The starting design is an 88-residue minibinder modelled against coenzyme PQQ synthesis protein D (PqqD) from Bacillaceae.

Target: METYIRQADLEAIEMEGSWVILNPNDYTVTKLNALGSVCWELLTKEQSVQSLTEQIQKDFEVSSEIVQNDITQFLGELMDAGLITK

Starting binder: MTRLERIDRLLRELDDLPRGDPDAERAFRAEFDRVGVPFQRRVPRTLARLTGDPADARRGFDRLSLAEVRRLLEAIRRRRRRAARAAR

In silico complex, binder last:
Amino acid sequence: METYIRQADLEAIEMEGSWVILNPNDYTVTKLNALGSVCWELLTKEQSVQSLTEQIQKDFEVSSEIVQNDITQFLGELMDAGLITK
Amino acid sequence: MTRLERIDRLLRELDDLPRGDPDAERAFRAEFDRVGVPFQRRVPRTLARLTGDPADARRGFDRLSLAEVRRLLEAIRRRRRRAARAAR
Repeated sequence: METYIRQADLEAIEMEGSWVILNPNDYTVTKLNALGSVCWELLTKEQSVQSLTEQIQKDFEVSSEIVQNDITQFLGELMDAGLITK
Repeated sequence: MTRLERIDRLLRELDDLPRGDPDAERAFRAEFDRVGVPFQRRVPRTLARLTGDPADARRGFDRLSLAEVRRLLEAIRRRRRRAARAAR
């Protein structure tokens, strides 16, 4: 089971429950929406697609498969942005 | 003008910006965009579907609040100053 965690060398700013993240390697800025910010906070510790899915399903009536697909795509986007690592 | 000089100028302009003046705010945002501080928006579109609000993918995430802009510019400045000292 693959796990993911925040990259250590980032500048991150939380304001009103939203995260804005600087990747210092290319000086790009990423703003997360409210739900993405929940995931970002959980990624202070190693998380799997399954563990994130379980946390989100506590608040939503959505199938496991739909949430897992959405989380998988989101983590891929964060990996591509250099914001998380395996 | 170096990127650090651009960042310093934007921070000074932001400090001097009249509060509650929408025309001044709009002019500052236009200047922020023109200076070309790199900004990429990565909004998790798939998670936006879970909320049922498609505006999460488009709304507001194209623009930071002025407080967020200030804190971001300060963070970039700190990072670039460290890098410049290390390169000497």

A long binder loop runs along the target strand bearing Val29, then sets Leu47 and Leu50 against the target's helices, near Leu35 and Asp70. The binder's fourth helix lies across the target's strands, meeting Ile13, Met15 and Leu22. All structures and binding changes here are computed, and none has been checked by measurement. Every mutation is in the binder, and each mutant is compared with the baseline, the best design so far.

## Mutant 1

Q: Is binding lost with leucine 64 to lysine?

A: Yes, predicted binding declines. Leu64 rests against the target's Val20 and Lys31. The mutant has no reliable pose, but a positive charge beside Lys31 is plausibly unwelcome.

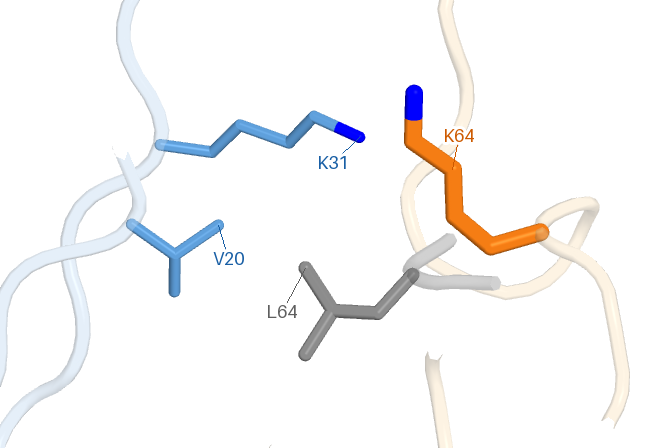
Leucine 64 to lysine, overlaid on the earlier pose, with the old side chain gray, the new one orange and target Val20 and Lys31 blue. In every panel, a dashed line is a polar contact in that particular model; the discussion ignores those that don't recur across predictions.

## Mutant 2

Q: Suppose we introduce arginine 79 to threonine. What happens to binding?

A: Predicted binding stays put. Arg79 forms salt bridges with the target's Asp9 and Glu11. Threonine gives these up, keeps touching target Pro24 and adds Tyr27. The bridges seem dispensable, or are offset by contacts shifting elsewhere.

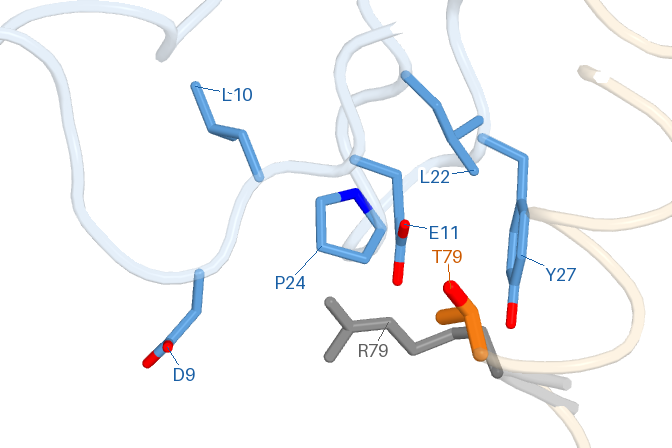
Arginine 79 to threonine near target Asp9, Glu11, Pro24 and Tyr27.

## Mutant 3

Q: If we swap in leucine 47 to phenylalanine and glutamate 68 to arginine, does the binder hold on differently?

A: Yes, it is predicted to lose hold, and its placement becomes uncertain. Leu47 nestles among the target's Leu35, Asp70, Ile71 and Phe74, where a ring may be too bulky. Arg68 would turn a salt bridge with target Lys31 into repulsion. Either could be responsible.

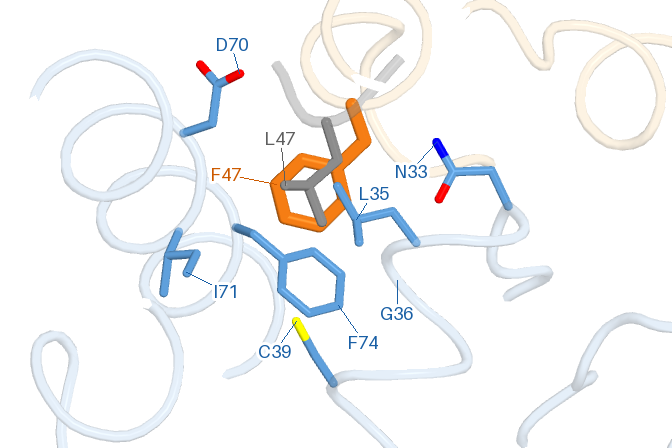
Leucine 47 to phenylalanine among target Leu35, Asp70, Ile71 and Phe74.

## Mutant 4

Q: Is binding lost with proline 44 to glutamate and leucine 47 to isoleucine?

A: Yes, computed binding drops, with no dependable pose. Both original residues touch the target's Phe74. Glutamate replaces a rigid, nonpolar ring with a charge, while isoleucine branches closer to the backbone than leucine and may fit less well.

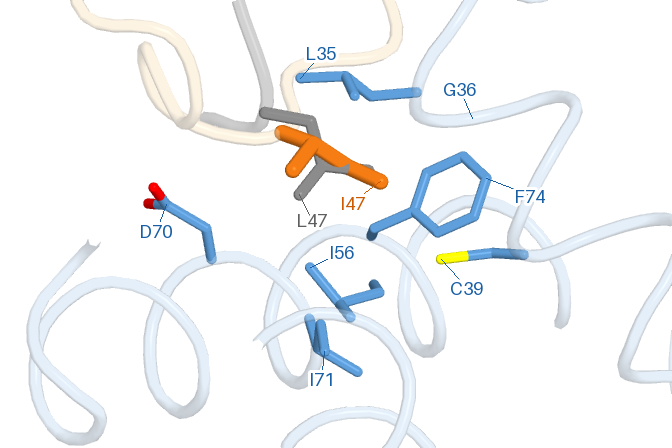
Leucine 47 to isoleucine beside target Leu35, Ile71 and Phe74.

## Mutant 5

Q: What happens with phenylalanine 39 to histidine, valine 43 to proline, leucine 47 to isoleucine and glutamate 68 to aspartate?

A: Predicted binding decreases, and the pose is unresolved. Phe39's contact with target Val29, Leu47's pocket and Glu68's reach to target Lys31 are all at stake, while proline constrains the loop. Their effects cannot be separated.

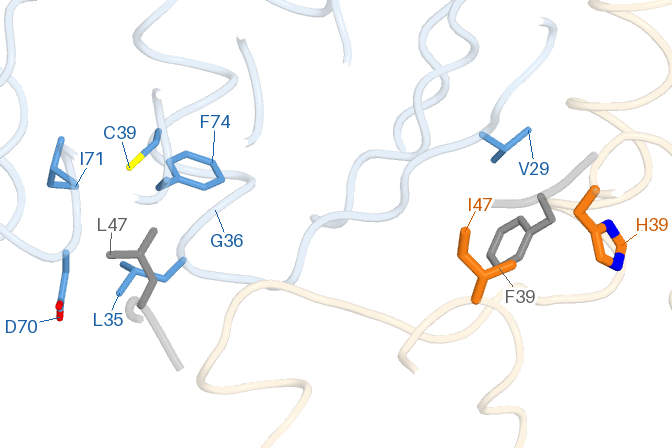
Leucine 47 to isoleucine and phenylalanine 39 to histidine, overlaid on the earlier pose, near target Leu35, Phe74 and Val29.

## Mutant 6

Q: With leucine 72 to histidine and arginine 80 to histidine, does the grip change?

A: Yes, the modelled grip weakens, leaving no trustworthy pose. Leu72 covers the target's Ile13 and Val29, a greasy patch that probably suits a polar ring poorly. Arg80's contact with target Tyr27 may also suffer.

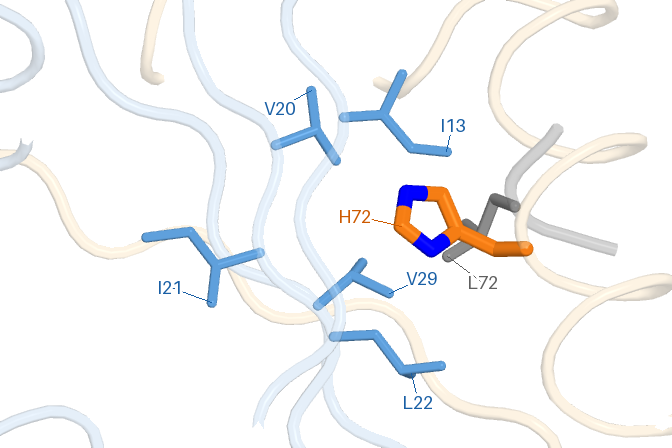
Leucine 72 to histidine facing target Ile13, Val20, Leu22 and Val29.

## Mutant 7

Q: Is binding lost with leucine 50 to lysine?

A: No, predicted binding improves, and this becomes the baseline. Leu50 touches the target's Leu35, Val62, Val67 and Asp70, whereas lysine lies against Val62 and Ile66. Binder Leu47 gains a backbone hydrogen bond to target Asp70, and binder Thr51 reaches target Phe60. Lysine forms no salt bridge, so the loop's resettling may explain the gain.

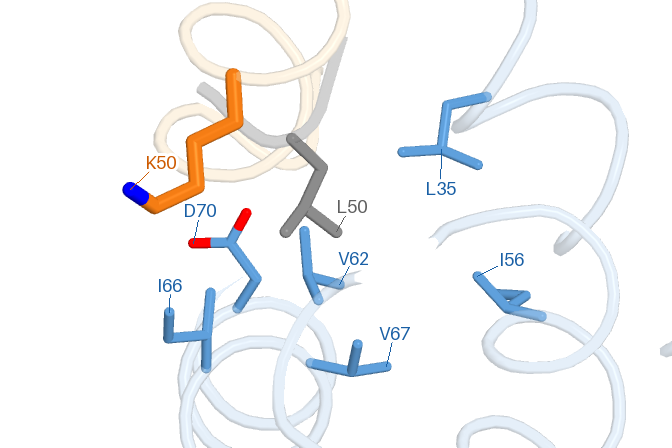
Leucine 50 to lysine near target Leu35, Val62, Ile66 and Asp70.

## Mutant 8

Q: Suppose we introduce aspartate 56 to threonine and leucine 72 to serine. How does binding respond?

A: Predicted binding falls sharply, and no clear pose emerges. Asp56 hydrogen-bonds to the target's Asn33, and Leu72 now sits on its Leu22 and Val29. Small, polar serine would probably leave that patch uncovered, though threonine may share the blame.

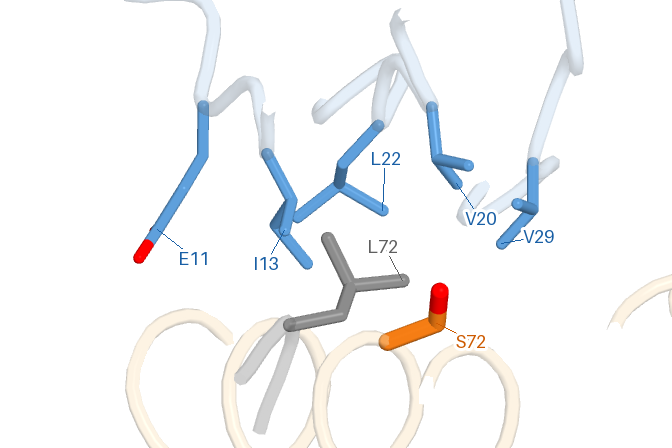
Leucine 72 to serine opposite target Ile13, Leu22 and Val29.

## Mutant 9

Q: If we swap in glutamate 68 to methionine, does the binder hold on differently?

A: Yes, it is expected to hold less well. Methionine keeps glutamate's packing against the target's Met15 and Val20 but cannot pair with its Lys31. Binder Leu64 and Ala67 also lose contacts. This lone mutation suggests that the negative charge matters.

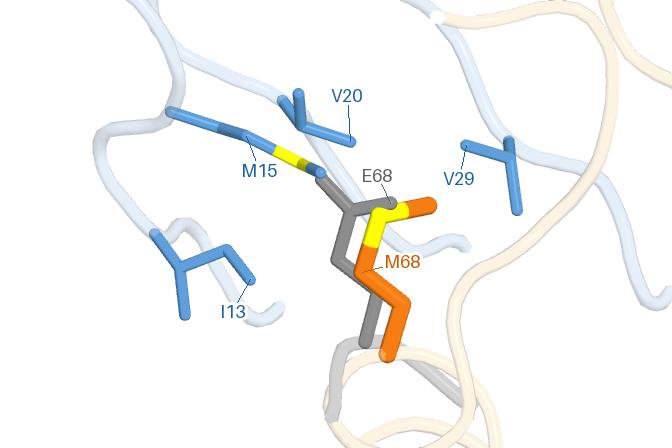
Glutamate 68 to methionine near target Met15 and Val20, with the old binder overlaid on the new pose.

## Mutant 10

Q: Is binding lost with proline 38 to arginine, phenylalanine 39 to arginine, lysine 50 to tryptophan and alanine 75 to isoleucine?

A: No, computed binding rises, and all four enter the baseline. Arg38 keeps proline's backbone hydrogen bond to target Val29 and adds one to Tyr27, although Arg39 only grazes Val29. Trp50 lies on the target's Phe60 and Val62, and Ile75 packs against its Glu11 and Ile13, which alanine hardly reaches. Fuller nonpolar coverage may help, but no mutation earns individual credit.

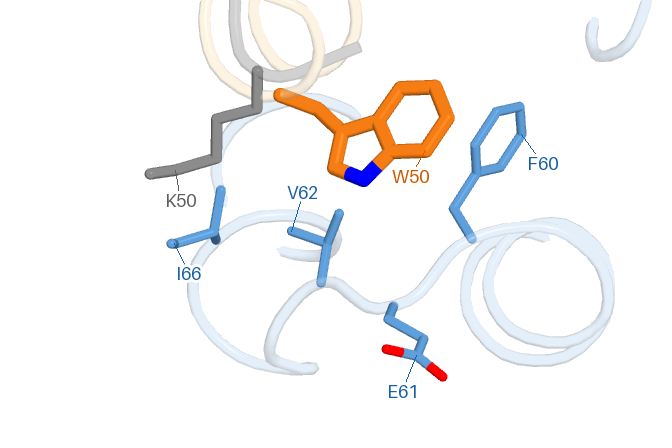
Lysine 50 to tryptophan beside target Phe60, Val62 and Ile66.

## Mutant 11

Q: What happens to binding with valine 35 to alanine and arginine 38 to isoleucine?

A: Predicted binding increases greatly, and both are carried forward. Binder position 35 has no steady target contact before or after. Ile38 trades arginine's backbone bonds for packing on target Val29, while binder Arg39 takes over the bond to target Tyr27. Binder Arg41 and Arg3 gain contacts with target Thr28 and Tyr27, respectively. The loop seems to realign along the strand, though either mutation could drive this.

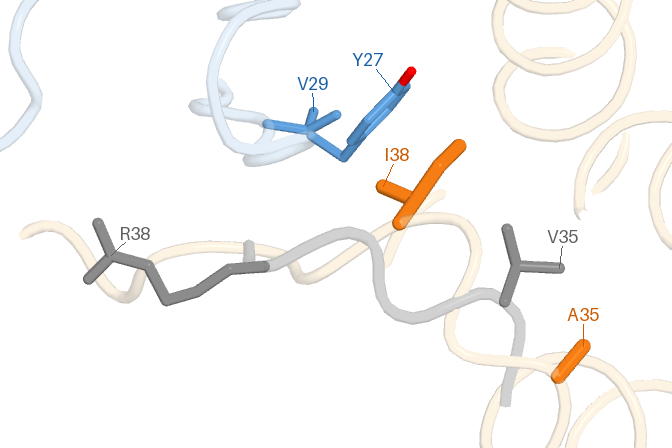
Arginine 38 to isoleucine and valine 35 to alanine with target Tyr27 and Val29, the old binder overlaid on the new pose.

## Mutant 12

Q: With threonine 46 to phenylalanine and alanine 57 to leucine, does the binder hold on differently?

A: Not really; the prediction is much as before. Position 46 exchanges contact with the target's Gln73 for its Asp70, and position 57 still only brushes its Asn33. Extra nonpolar bulk apparently finds little to grip beside these polar residues.

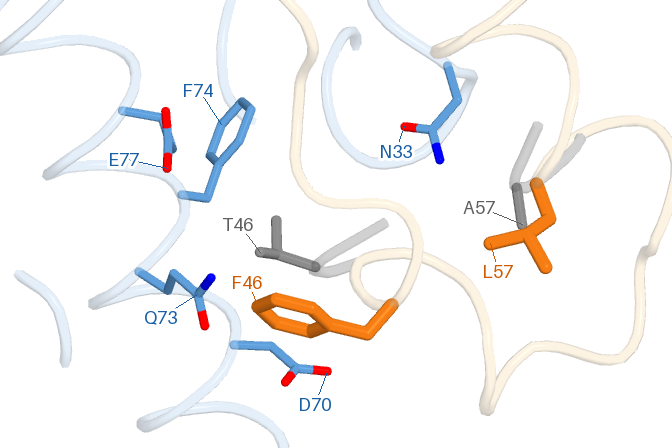
Threonine 46 to phenylalanine and alanine 57 to leucine near target Asp70, Gln73 and Asn33.

## Mutant 13

Q: Is binding lost with glutamine 40 to tyrosine, threonine 46 to valine, glycine 60 to aspartate and isoleucine 75 to leucine?

A: Yes, modelled binding declines. Tyr40 and Val46 add packing on the target's Lys31 and Asp70, respectively, and Leu75 keeps isoleucine's partners. However, Asp60 makes no steady contact, and binder Asp56 loses its hydrogen bond to target Ala34's backbone. Replacing flexible glycine may disturb that helix, but this is not isolated.

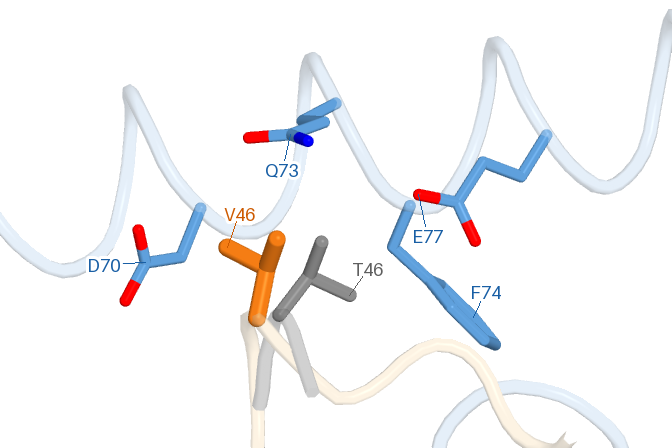
Threonine 46 to valine near target Asp70 and Gln73.

## Mutant 14

Q: Suppose we introduce aspartate 56 to asparagine and leucine 64 to lysine. What follows?

A: Predicted binding decreases steeply. Asn56 loses aspartate's backbone bond to target Ala34. Lys64 gives up leucine's current packing on target Val29 and only skims Lys31. Lysine here is also unfavorable alone in the first mutant, so it probably contributes.

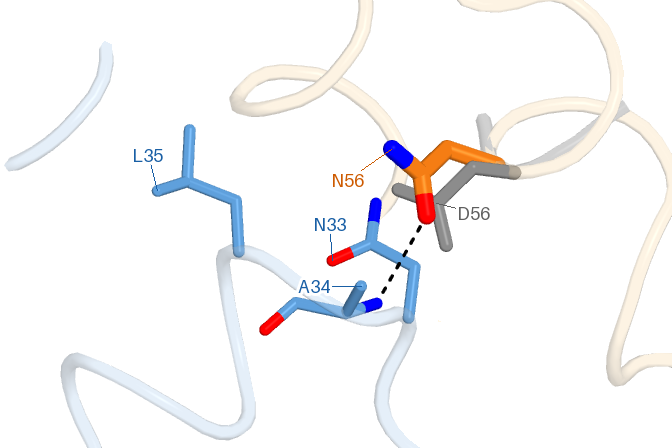
Aspartate 56 to asparagine beside target Asn33, Ala34 and Leu35.

## Mutant 15

Q: If we swap in aspartate 56 to glutamate and isoleucine 75 to arginine, does the grip change?

A: Not really; the computed grip is similar. Glu56 preserves both the charge and the bond to target Ala34. Arg75 still packs on the target's Glu11 and Ile13, adding a salt bridge to Glu11 and a hydrogen bond to Ala12's backbone. These additions bring no net gain, perhaps because water competes for them.

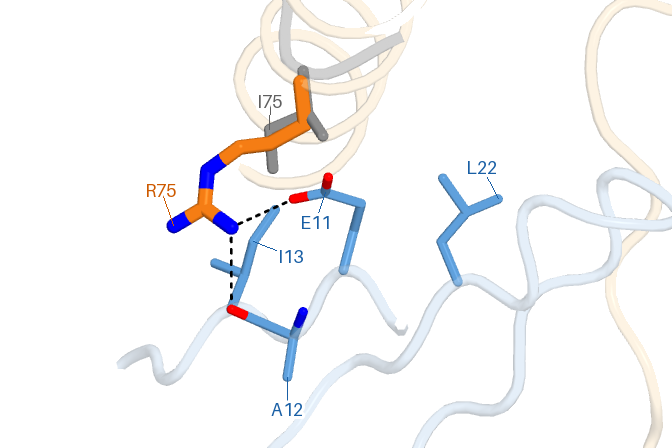
Isoleucine 75 to arginine near target Glu11, Ala12 and Ile13.

## Mutant 16

Q: Is binding lost with arginine 39 to lysine, arginine 41 to lysine, glycine 60 to asparagine and arginine 79 to tyrosine?

A: No, predicted binding is preserved. Both lysines retain the backbone hydrogen bonds to the target strand, which need no particular side chain. Tyr79 replaces the salt bridges with a hydrogen bond to target Glu11. Asn60 makes no steady contact, so glycine itself appears replaceable.

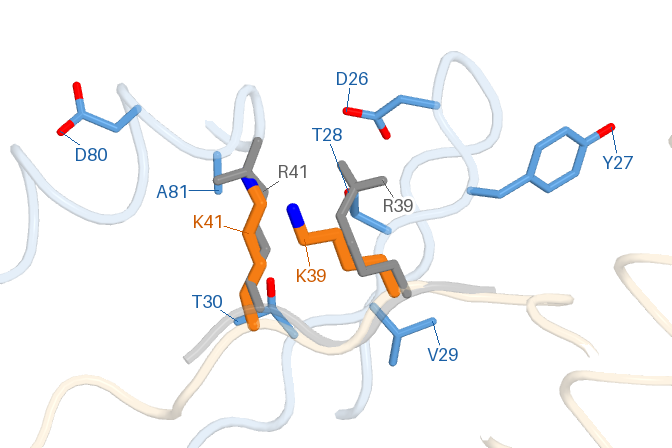
Arginine 41 to lysine and arginine 39 to lysine along target Tyr27, Thr28 and Val29.

## Mutant 17

Q: What happens with valine 37 to proline, isoleucine 38 to aspartate, leucine 47 to valine and alanine 57 to proline?

A: Predicted binding drops heavily, and the binder adopts a different pose. Asp38 loses isoleucine's contact with target Val29, and Val47 leaves leucine's pocket. Pro37 makes no steady contact, while Pro57's backbone bonds to target Asn33. Losing nonpolar anchors and adding prolines could both unseat the binder.

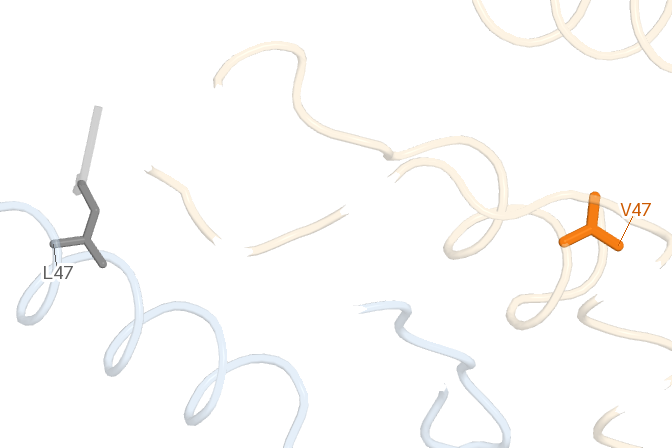
Leucine 47 to valine, with the old binder overlaid on the new pose and no target residue close enough to draw.

## Mutant 18

Q: With arginine 39 to serine and isoleucine 76 to lysine, does the binder hold on differently?

A: Yes, it is predicted to lose much of its hold. Ser39 keeps the backbone bonds but no longer packs on target Thr28. Lys76 still touches target Tyr27 but loses Leu22. Lys39 also lacks the Thr28 contact in a tolerated mutant, so suspicion leans toward the charge at 76, without proof.

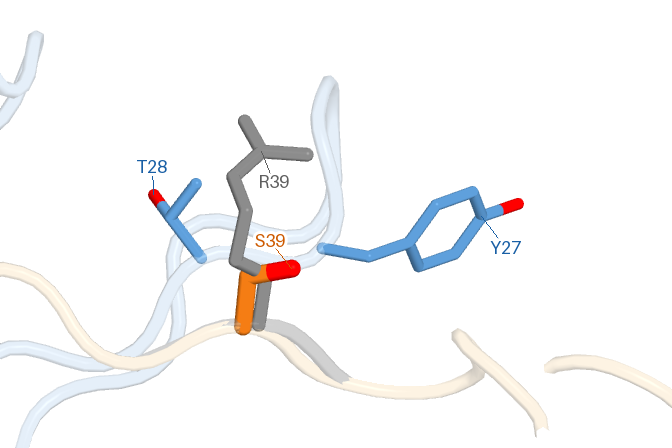
Arginine 39 to serine beside target Tyr27 and Thr28.

## What PqqD asks of a binder

Mutant 11 is the best overall, with a confidently modelled interface and predicted binding far better than the start. It carries valine 35 to alanine, proline 38 to isoleucine, phenylalanine 39 to arginine, leucine 50 to tryptophan and alanine 75 to isoleucine.

Final binder: MTRLERIDRLLRELDDLPRGDPDAERAFRAEFDRAGVIRQRRVPRTLARWTGDPADARRGFDRLSLAEVRRLLEIIRRRRRRAARAAR

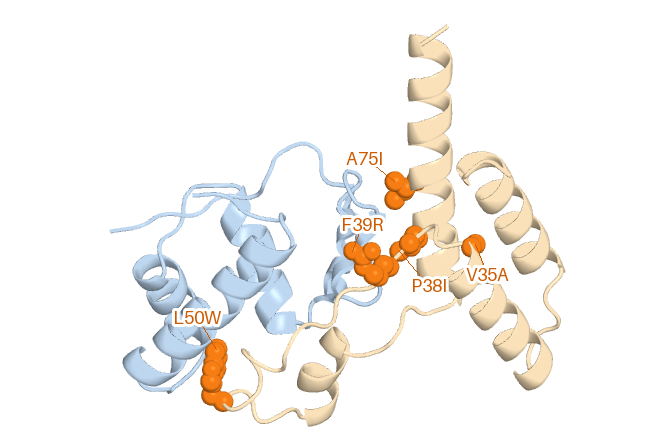
The final complex, target pale blue and binder pale orange, with side chains that differ from the start as orange spheres.

On the target's helices, the predictions favor binder Leu47 among Leu35, Ile71 and Phe74, with Trp50 spreading over Phe60, Val62 and their neighbors. On its strands, they favor nonpolar binder residues at 38, 64, 72 and 76, covering Ile13, Val20, Leu22 and Val29. Binder positions 39 and 41, as arginine or lysine, supply backbone hydrogen bonds along target Tyr27 and Val29.

Acidic side chains are favored at binder position 68, for target Lys31, and probably at 56, for target Ala34's backbone. Binder positions 46, 75 and 79 appear more forgiving.

The predictions argue most directly against lysine at binder position 64 and methionine at 68. Evidence from combined mutations also discourages replacing Leu47, removing the charge at 56, or putting polar side chains at 72 and 76.